An aspartate sits beside a phenylalanine in a short stretch of helix, with more acidic residues in the loop just before it. This is our site, and it lies on a phosphopantetheine-binding protein from Streptomycetaceae.

Here is the target, which may be one domain of that protein: MSPGSTTSQKDTTEVAHQVRAAWAAALEHDDFGNEDDFFDVGGHSLLVARIMAQLGTAVGRRLPLRLFFDHPTVDGLARAIGAPGATADAPQTRENAR

And here is our starting binder, a nanobody: QLQLQESGPGLVKPSETLSLTCTVSGGSSRFLRGVWGWIRQPPGKGLEWIGHIINRRRTYYNPSLENRVTISVDTSKNQFSLKLSSVTAADTAVYYCARVRGVYPGYYEVVVRGQGTLVTVSS

Structure prediction before any mutation:
């Protein structure tokens, strides 16, 4: 018995676990919450490409680097990845808030 | 709104320990989550990263200083501190505390910085 929010929450939760694992590997520590900004917990831009490549493999599609910079928290990135068709394949217009 | 204020002695004798405290107020600085660092500028020279502490726990130090540096946190006073032991004249500088981000060796981004305090190592 899973109203529409349950399916999205479950998928986002799985993606959030994958995001958290990728962050912990890149940062070499796990002392961060899911609402912490990556760059505030020891992250830097040289790690972003590695993280997004790992996540792309895990979710089965290419993830543009801008997605990370637009959503630099575990929960924010997980929601952005889990929102099909709204992020990576946007047309050449930038009507999304940035 | 986030504000940082350095405090501590402005004069330290050679071979002694330089000790500074940064008091953090305002903003979203509760319990000193985030990355907090110490930077210095020797007279006539550029800024030098000393070290930082992440989420009250993980410390990272400039390798050239790491045997002499300790950064610690007192969350009850919303303060973090620098101790630099065995100082010499080369440690004379303006010392700043800062909220920083995106830190890796040789790089840091200052989000907010204190006004700085001159520490002179005499003789």
């Amino acid at each position: 018995m899973s109203p529409g929010s349950t399916t999205s929450q479950k998928d986002t939760t799985e993606v959030a676990h994958q995001v958290r694992a990728a962050w912990a590997a890149a940062l070499e520590h796990d002392d961060f919450g899911n609402e912490d900004d990556f760059f505030d917990v020891g992250g830097h831009s040289l790690l972003v490409a590695r993280i997004m490549a790992q996540l792309g493999t895990a979710v089965g599609r290419r993830l543009p680097l801008r997605l990370f910079f637009d959503h630099p928290t575990v929960d924010g990135l997980a929601r952005a990845i889990g929102a099909p068709g709204a992020t990576a394949d946007a047309p050449q217009t930038r009507e999304n808030a940035r | 709104q986030l504000q940082l204020q350095e405090s501590g002695p402005g004069l330290v004798k050679p071979s002694e320990t330089l000790s500074l405290t940064c008091t953090v107020s305002g903003g979203s600085s509760r319990f000193l989550r985030g990355v907090w660092g110490w930077i210095r500028q020797p007279p006539g020279k550029g800024l030098e990263w000393i070290g930082h502490i992440i989420n009250r726990r993980r410390t990272y130090y400039n390798p050239s200083l790491e045997n002499r540096v300790t950064i610690s946190v007192d969350t009850s006073k919303n303060q973090f501190s620098l101790k630099l032991s065995s100082v010499t004249a080369a440690d004379t500088a303006v010392y700043y505390c800062a909220r920083v981000r995106g830190v890796y060796p040789g790089y840091y981004e200052v989000v907010v910085r204190g006004q700085g305090t001159l520490v002179t190592v005499s003789s």

That aspartate is the target's D40. Numbering runs sequentially along each chain and follows no antibody scheme. Every structure and every shift in binding is a computational prediction, and none has been checked by experiment.

At the start, the nanobody's R33, in CDR1, forms a salt bridge with target D36, while R101, in CDR3, pairs with target D37 and D40. CDR2 lies against target H29, D31, V41 and G42. We compare each variant with its parent, the best design so far, and substitutions are always in the binder.

## Variant 1

R33W/V100R is predicted to bind worse. Tryptophan cannot keep R33's salt bridge to target D36, and the new arginine enters CDR3 where valine had no steady contact. The variant cannot be placed reliably on the target. The lost charge pair is a plausible cause, but we cannot separate the two substitutions.

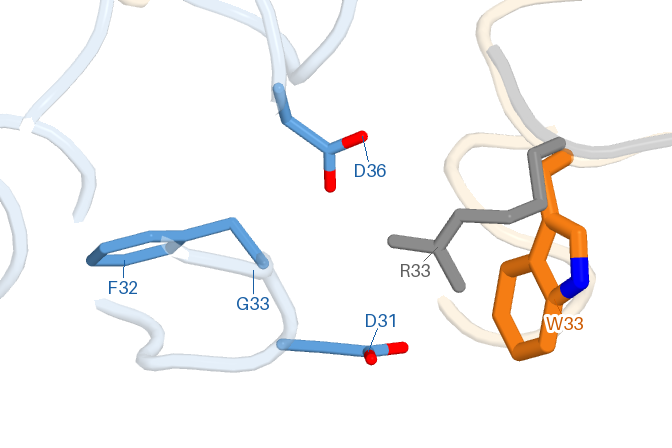
R33W is overlaid on the parent's pose, with the old side chain gray, the new one orange, and target D31, F32, G33 and D36 blue. The close-ups each come from a single predicted structure, whose polar contacts are dashed; the text follows the consensus of the predictions, so the two can differ.

## Variant 2

G34Y/R58S is expected to enhance affinity greatly, and it becomes the parent. In CDR1, tyrosine rests against target D40, which glycine only grazed. In CDR2, serine gives up the arginine's contact with target H29.

Elsewhere, binder R30 gains a salt bridge to target D36, and binder R33 and N55 settle against target F32 and H29, respectively. N55 loses its hydrogen bond to the target's D31 backbone, and binder Y104 draws back from target H44 and L46. A better seated CDR1 may explain the gain, though neither substitution is tested alone.

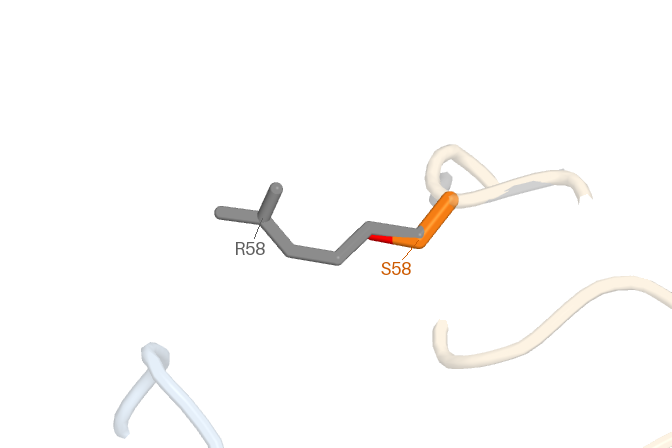
R58S is shown with the old binder laid onto the new pose and no target residue close enough to draw.

## Variant 3

With R30Q/R99L/G102R, predicted binding is sharply reduced. In the parent, R30 pairs with target D36 and R99 with target D40, and neither replacement has the charge to do so. G102, whose backbone hydrogen-bonds to that of target F39, acquires a long side chain that may obstruct this close approach. No dependable complex emerges, and any of the three could be responsible.

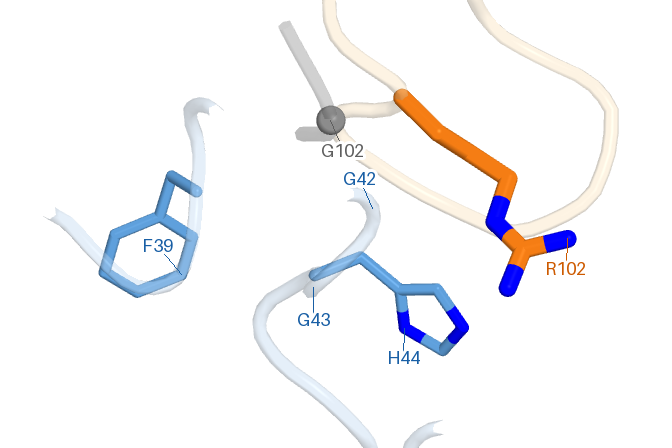
G102R is overlaid on the parent's pose beside target F39, G42, G43 and H44.

## Variant 4

V35W/R101G is a far poorer predicted binder. V35 only skims target D40, V41 and G42, and tryptophan may be too bulky there. Glycine removes everything R101's side chain supplies: salt bridges to target D37 and D40, and packing against F39 and D40. That loss looks costly, though we have no trustworthy structure of the variant's complex to examine.

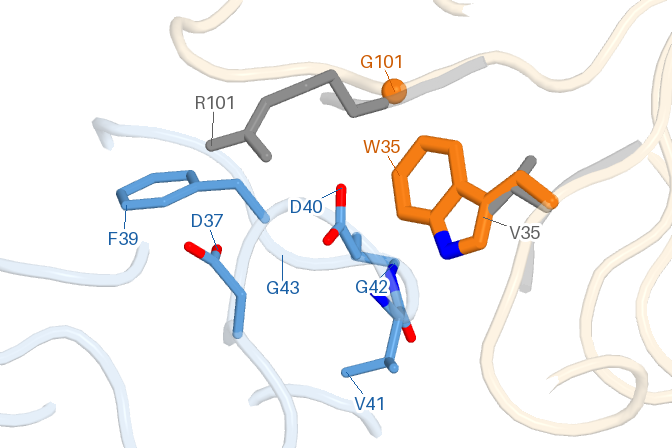
V35W/R101G is laid onto the parent's pose near target D37 and F39 through G43.

## Variant 5

V103G/P105G leaves predicted binding essentially unchanged, so we keep the parent. Binder position 103 hydrogen-bonds to target S45 through its backbone, which glycine does just as valine did. At 105, proline's packing against target H44 and L46 gives way to a backbone hydrogen bond with S45. The exchange appears roughly even.

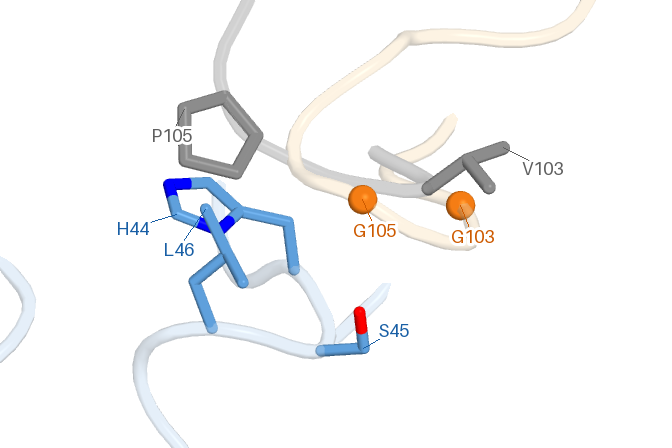
V103G/P105G is shown with target H44, S45 and L46.

## Variant 6

R30Q/N55D underperforms badly in silico. Glutamine forfeits R30's salt bridge to target D36. Binder N55 lies against target H29 and D31, so aspartate there would put one negative charge beside another. Both changes plausibly make the binder less suited to an acidic surface, and no convincing binding mode is found.

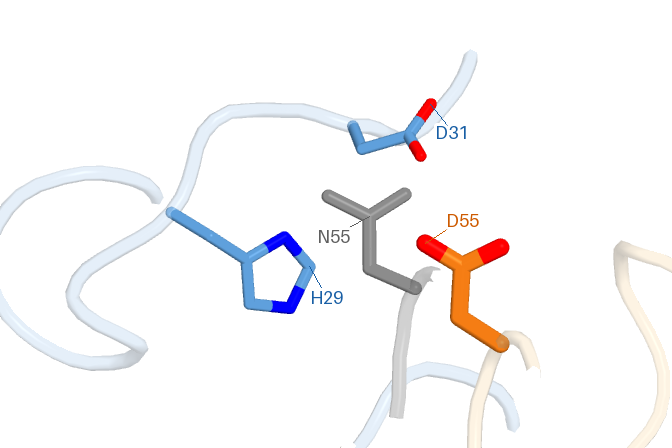
N55D appears beside target H29 and D31.

## Variant 7

R101Y/Y104F is expected to reduce affinity severely. Tyrosine at 101 might still lean on target F39, but it cannot replace arginine's charge pairing with D37 and D40. Binder Y104 only brushes target H44 and S45, and loses just a hydroxyl. Position 101 is therefore the likelier culprit, although the variant's placement is too uncertain to tell us.

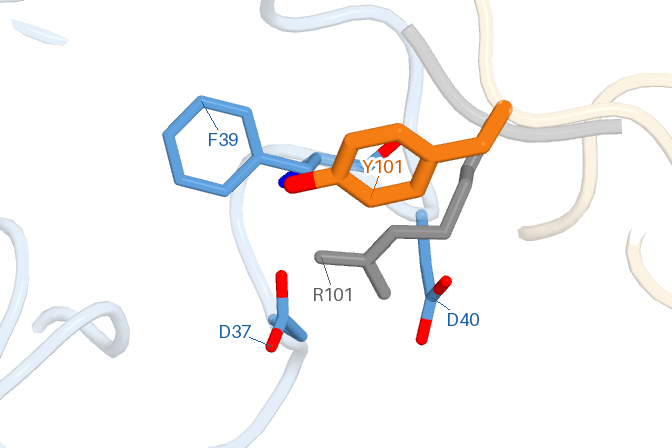
R101Y is superimposed on the parent's pose with target D37, F39 and D40.

## Variant 8

R33Q/R101S is predicted to bind much worse. In the parent, each arginine combines charge pairing with aromatic contact: R33 with target D36 and F32, R101 with target D37, D40 and F39. The replacements are polar but neutral, and the variant finds no reliable fit. Polarity alone seems insufficient in at least one of these places.

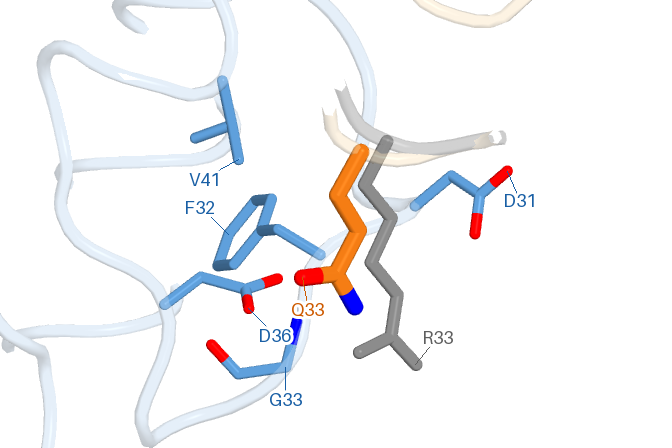
R33Q is laid onto the parent's pose among target D31, F32, G33, D36 and V41.

## Variant 9

For Y34G/V100L, predicted binding is greatly reduced. Returning to glycine removes the side chain that lies against target D40, while leucine enlarges a residue at the fringe of that same aspartate. The bound arrangement becomes uncertain. Together with variant 2, this suggests that position 34 benefits from a side chain, though leucine may share the blame.

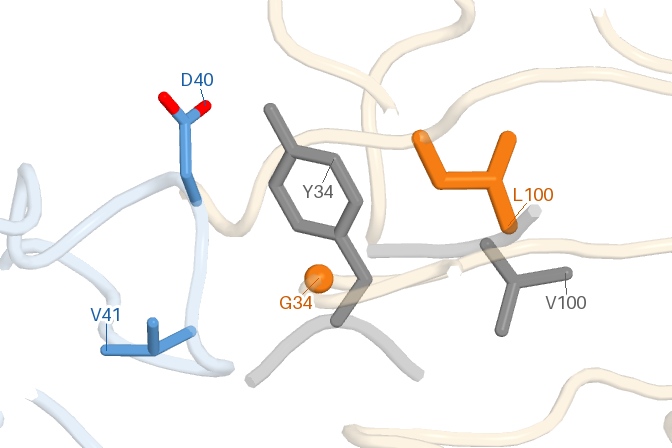
Y34G/V100L is shown with target D40 and V41.

## Variant 10

L32S/Y107G outperforms the parent in silico and is carried forward. Neither position holds a steady target contact, before or after. Yet CDR3 shifts: binder Y104 regains its packing against target H44 and L46, V103 loses its hydrogen bonds to target S45, and R101 loses its packing against target D40 while keeping the salt bridge. These contacts do not clearly explain the gain, which may come from loop shape.

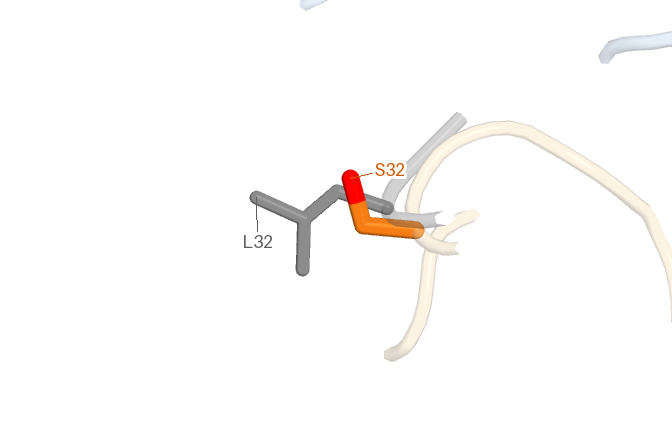
L32S is shown with no target residue near enough to draw.

## Variant 11

S58R/V103G is a poorer predicted binder. The restored arginine only grazes target L27 and E28, without recovering its original contact with H29. Glycine at 103 keeps a faint contact with target G43, where valine also skimmed G42 and H44. Binder Y104 slips off target L46, and that lost packing may contribute.

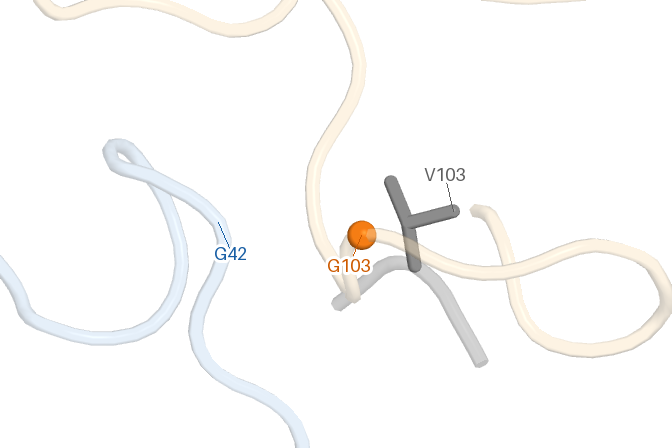
V103G appears next to target G42.

## Variant 12

Y34L/V103G/P105G is predicted to bind better, giving us a new parent. Leucine lies against target D40 as tyrosine did, so that contact needs no ring. Both new glycines hydrogen-bond through their backbones to target S45, where valine and proline had little or no contact. Binder R30 adds a salt bridge to target D40, while Y104 loses its packing against target H44 and L46.

The same glycine pair makes no real difference in variant 5, but that parent already bonds to target S45. Here the bonds are a gain, which may matter, as may the leucine.

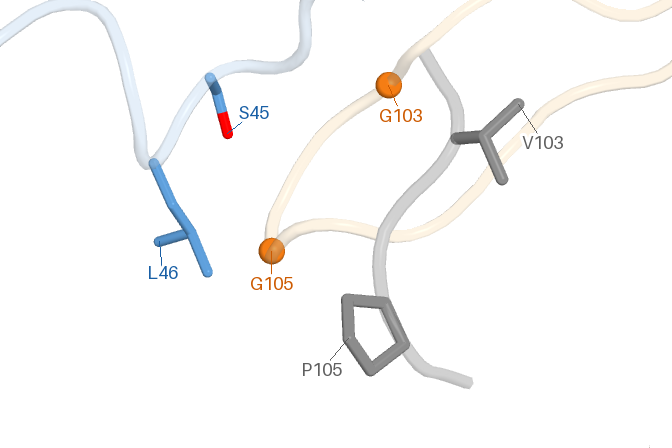
V103G/P105G is shown near target S45 and L46, with the old binder laid onto the new pose.

## Variant 13

R101W/Y108F is expected to reduce affinity greatly. Tryptophan offers a broad surface but no charge for target D37 and D40. Phenylalanine lacks the hydroxyl with which Y108 presumably makes its hydrogen bond to the target's G42 backbone. No credible complex is obtained, as with every other variant that replaces R101.

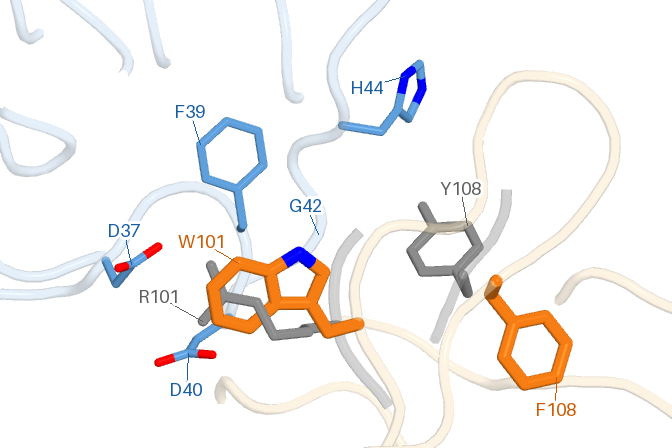
R101W/Y108F is overlaid on the parent's pose with target D37, F39, D40, G42 and H44.

## Variant 14

R33N/N55Q underperforms by a wide margin in silico. Asparagine at 33 still reaches target D36, but a hydrogen bond replaces the salt bridge, and the packing against target F32 goes. Glutamine at 55, just one methylene longer, loses the contact with target H29 and the hydrogen bond to the D31 backbone. Binder R30 also lets go of target D40. Both charge and reach appear to matter here.

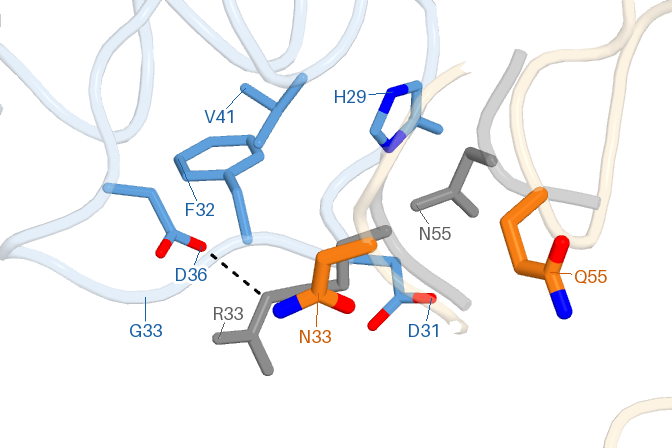
R33N/N55Q is shown among target H29, D31, F32, G33, D36 and V41.

## Variant 15

With L34Y/N55S/V100E, predicted binding is about the same, and the parent stays. Tyrosine keeps the packing against target D40, which position 100 still only brushes. Serine at 55 leaves target H29 and D31 and hydrogen-bonds to the V41 backbone. Binder Y108 gains packing against target G42 and H44, while binder I54 loses it against G42 and R30 loses its bridge to target D40. Gains and losses may cancel.

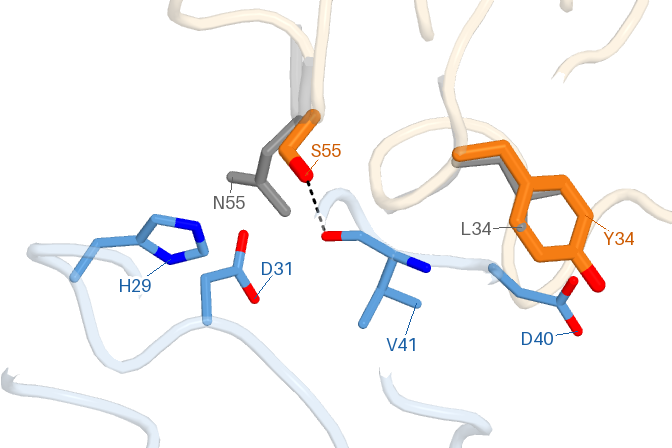
L34Y/N55S appears with target H29, D31, D40 and V41.

## Variant 16

L34R, on its own, is predicted to bind worse. You might expect arginine to suit target D40, but it forms no salt bridge and gives up leucine's packing. Binder R30 loses its bridge to D40 too, although R33 gains one to target D31. With binder R99 and R101 already pairing with D40, another positive charge may simply crowd the spot.

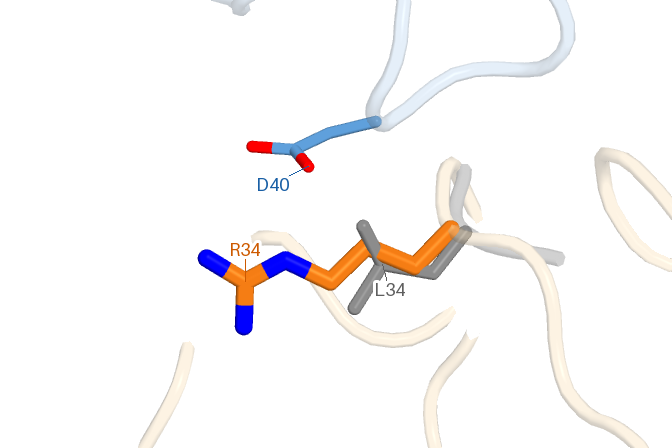
L34R is shown beside target D40.

## Variant 17

V100E alone is expected to enhance affinity, and we keep it. Glutamate, like valine, hardly meets target D40, so direct contact does not explain the result. Binder R33 gains a salt bridge to target D31, and binder R30 and Y108 gain packing against target D36 and G42, respectively. R30's bridge to target D40 and binder I54's packing against G42 are lost.

Perhaps the glutamate helps arrange the binder's own arginines. Since variant 15 contains it without a net gain, L34Y/N55S appears to offset its benefit.

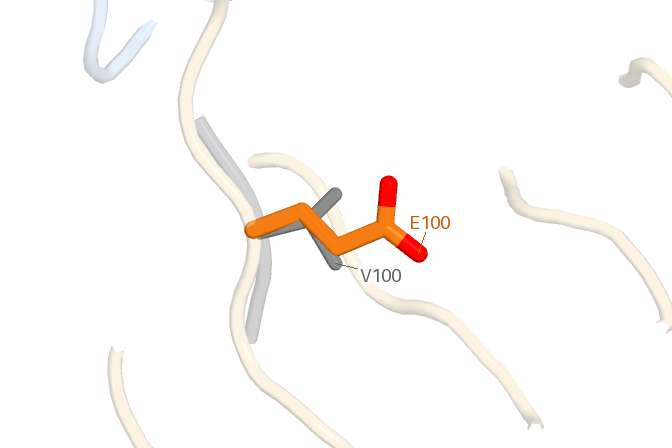
V100E is shown with no target residue within drawing distance.

## The design and its target

Variant 17 is the best design overall, and a far better predicted binder than the start. It carries L32S/G34L/R58S/V100E/V103G/P105G/Y107G.

Here is its sequence: QLQLQESGPGLVKPSETLSLTCTVSGGSSRFSRLVWGWIRQPPGKGLEWIGHIINRRSTYYNPSLENRVTISVDTSKNQFSLKLSSVTAADTAVYYCARERGGYGGGYEVVVRGQGTLVTVSS

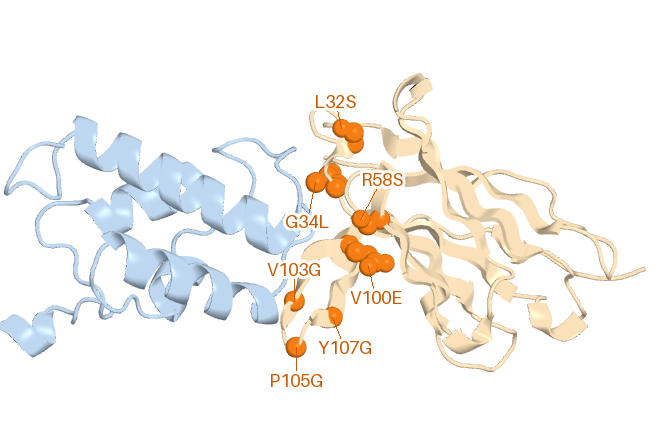
The whole final complex shows the target in pale blue and the binder in pale orange, with side chains that differ from the start as orange spheres.

So what does this target want? The predictions favor well placed arginines facing its aspartates. Binder R101 pairs with target D37 and D40 and lies against F39, while binder R33 pairs with target D31 and D36 and lies against F32. Binder R30, R56 and R99 add bridges to target D36, D31 and D40, respectively.

Around those charges, the predictions favor an uncharged packing side chain, leucine or tyrosine, at binder position 34, and retain asparagine at 55. In CDR3, glycines at 102, 103 and 105 offer their backbones to target F39 and S45, and binder Y108 meets target G42 and H44. Glutamate at 100 and the pair of small residues at 32 and 107 seem to help indirectly.

They disfavor replacing binder R30, R33 or R101, or putting aspartate or glutamine at 55, though all of these come only alongside other substitutions. They also disfavor arginine at 34: even on this acidic surface, a positive charge seems to help only where it can reach a partner.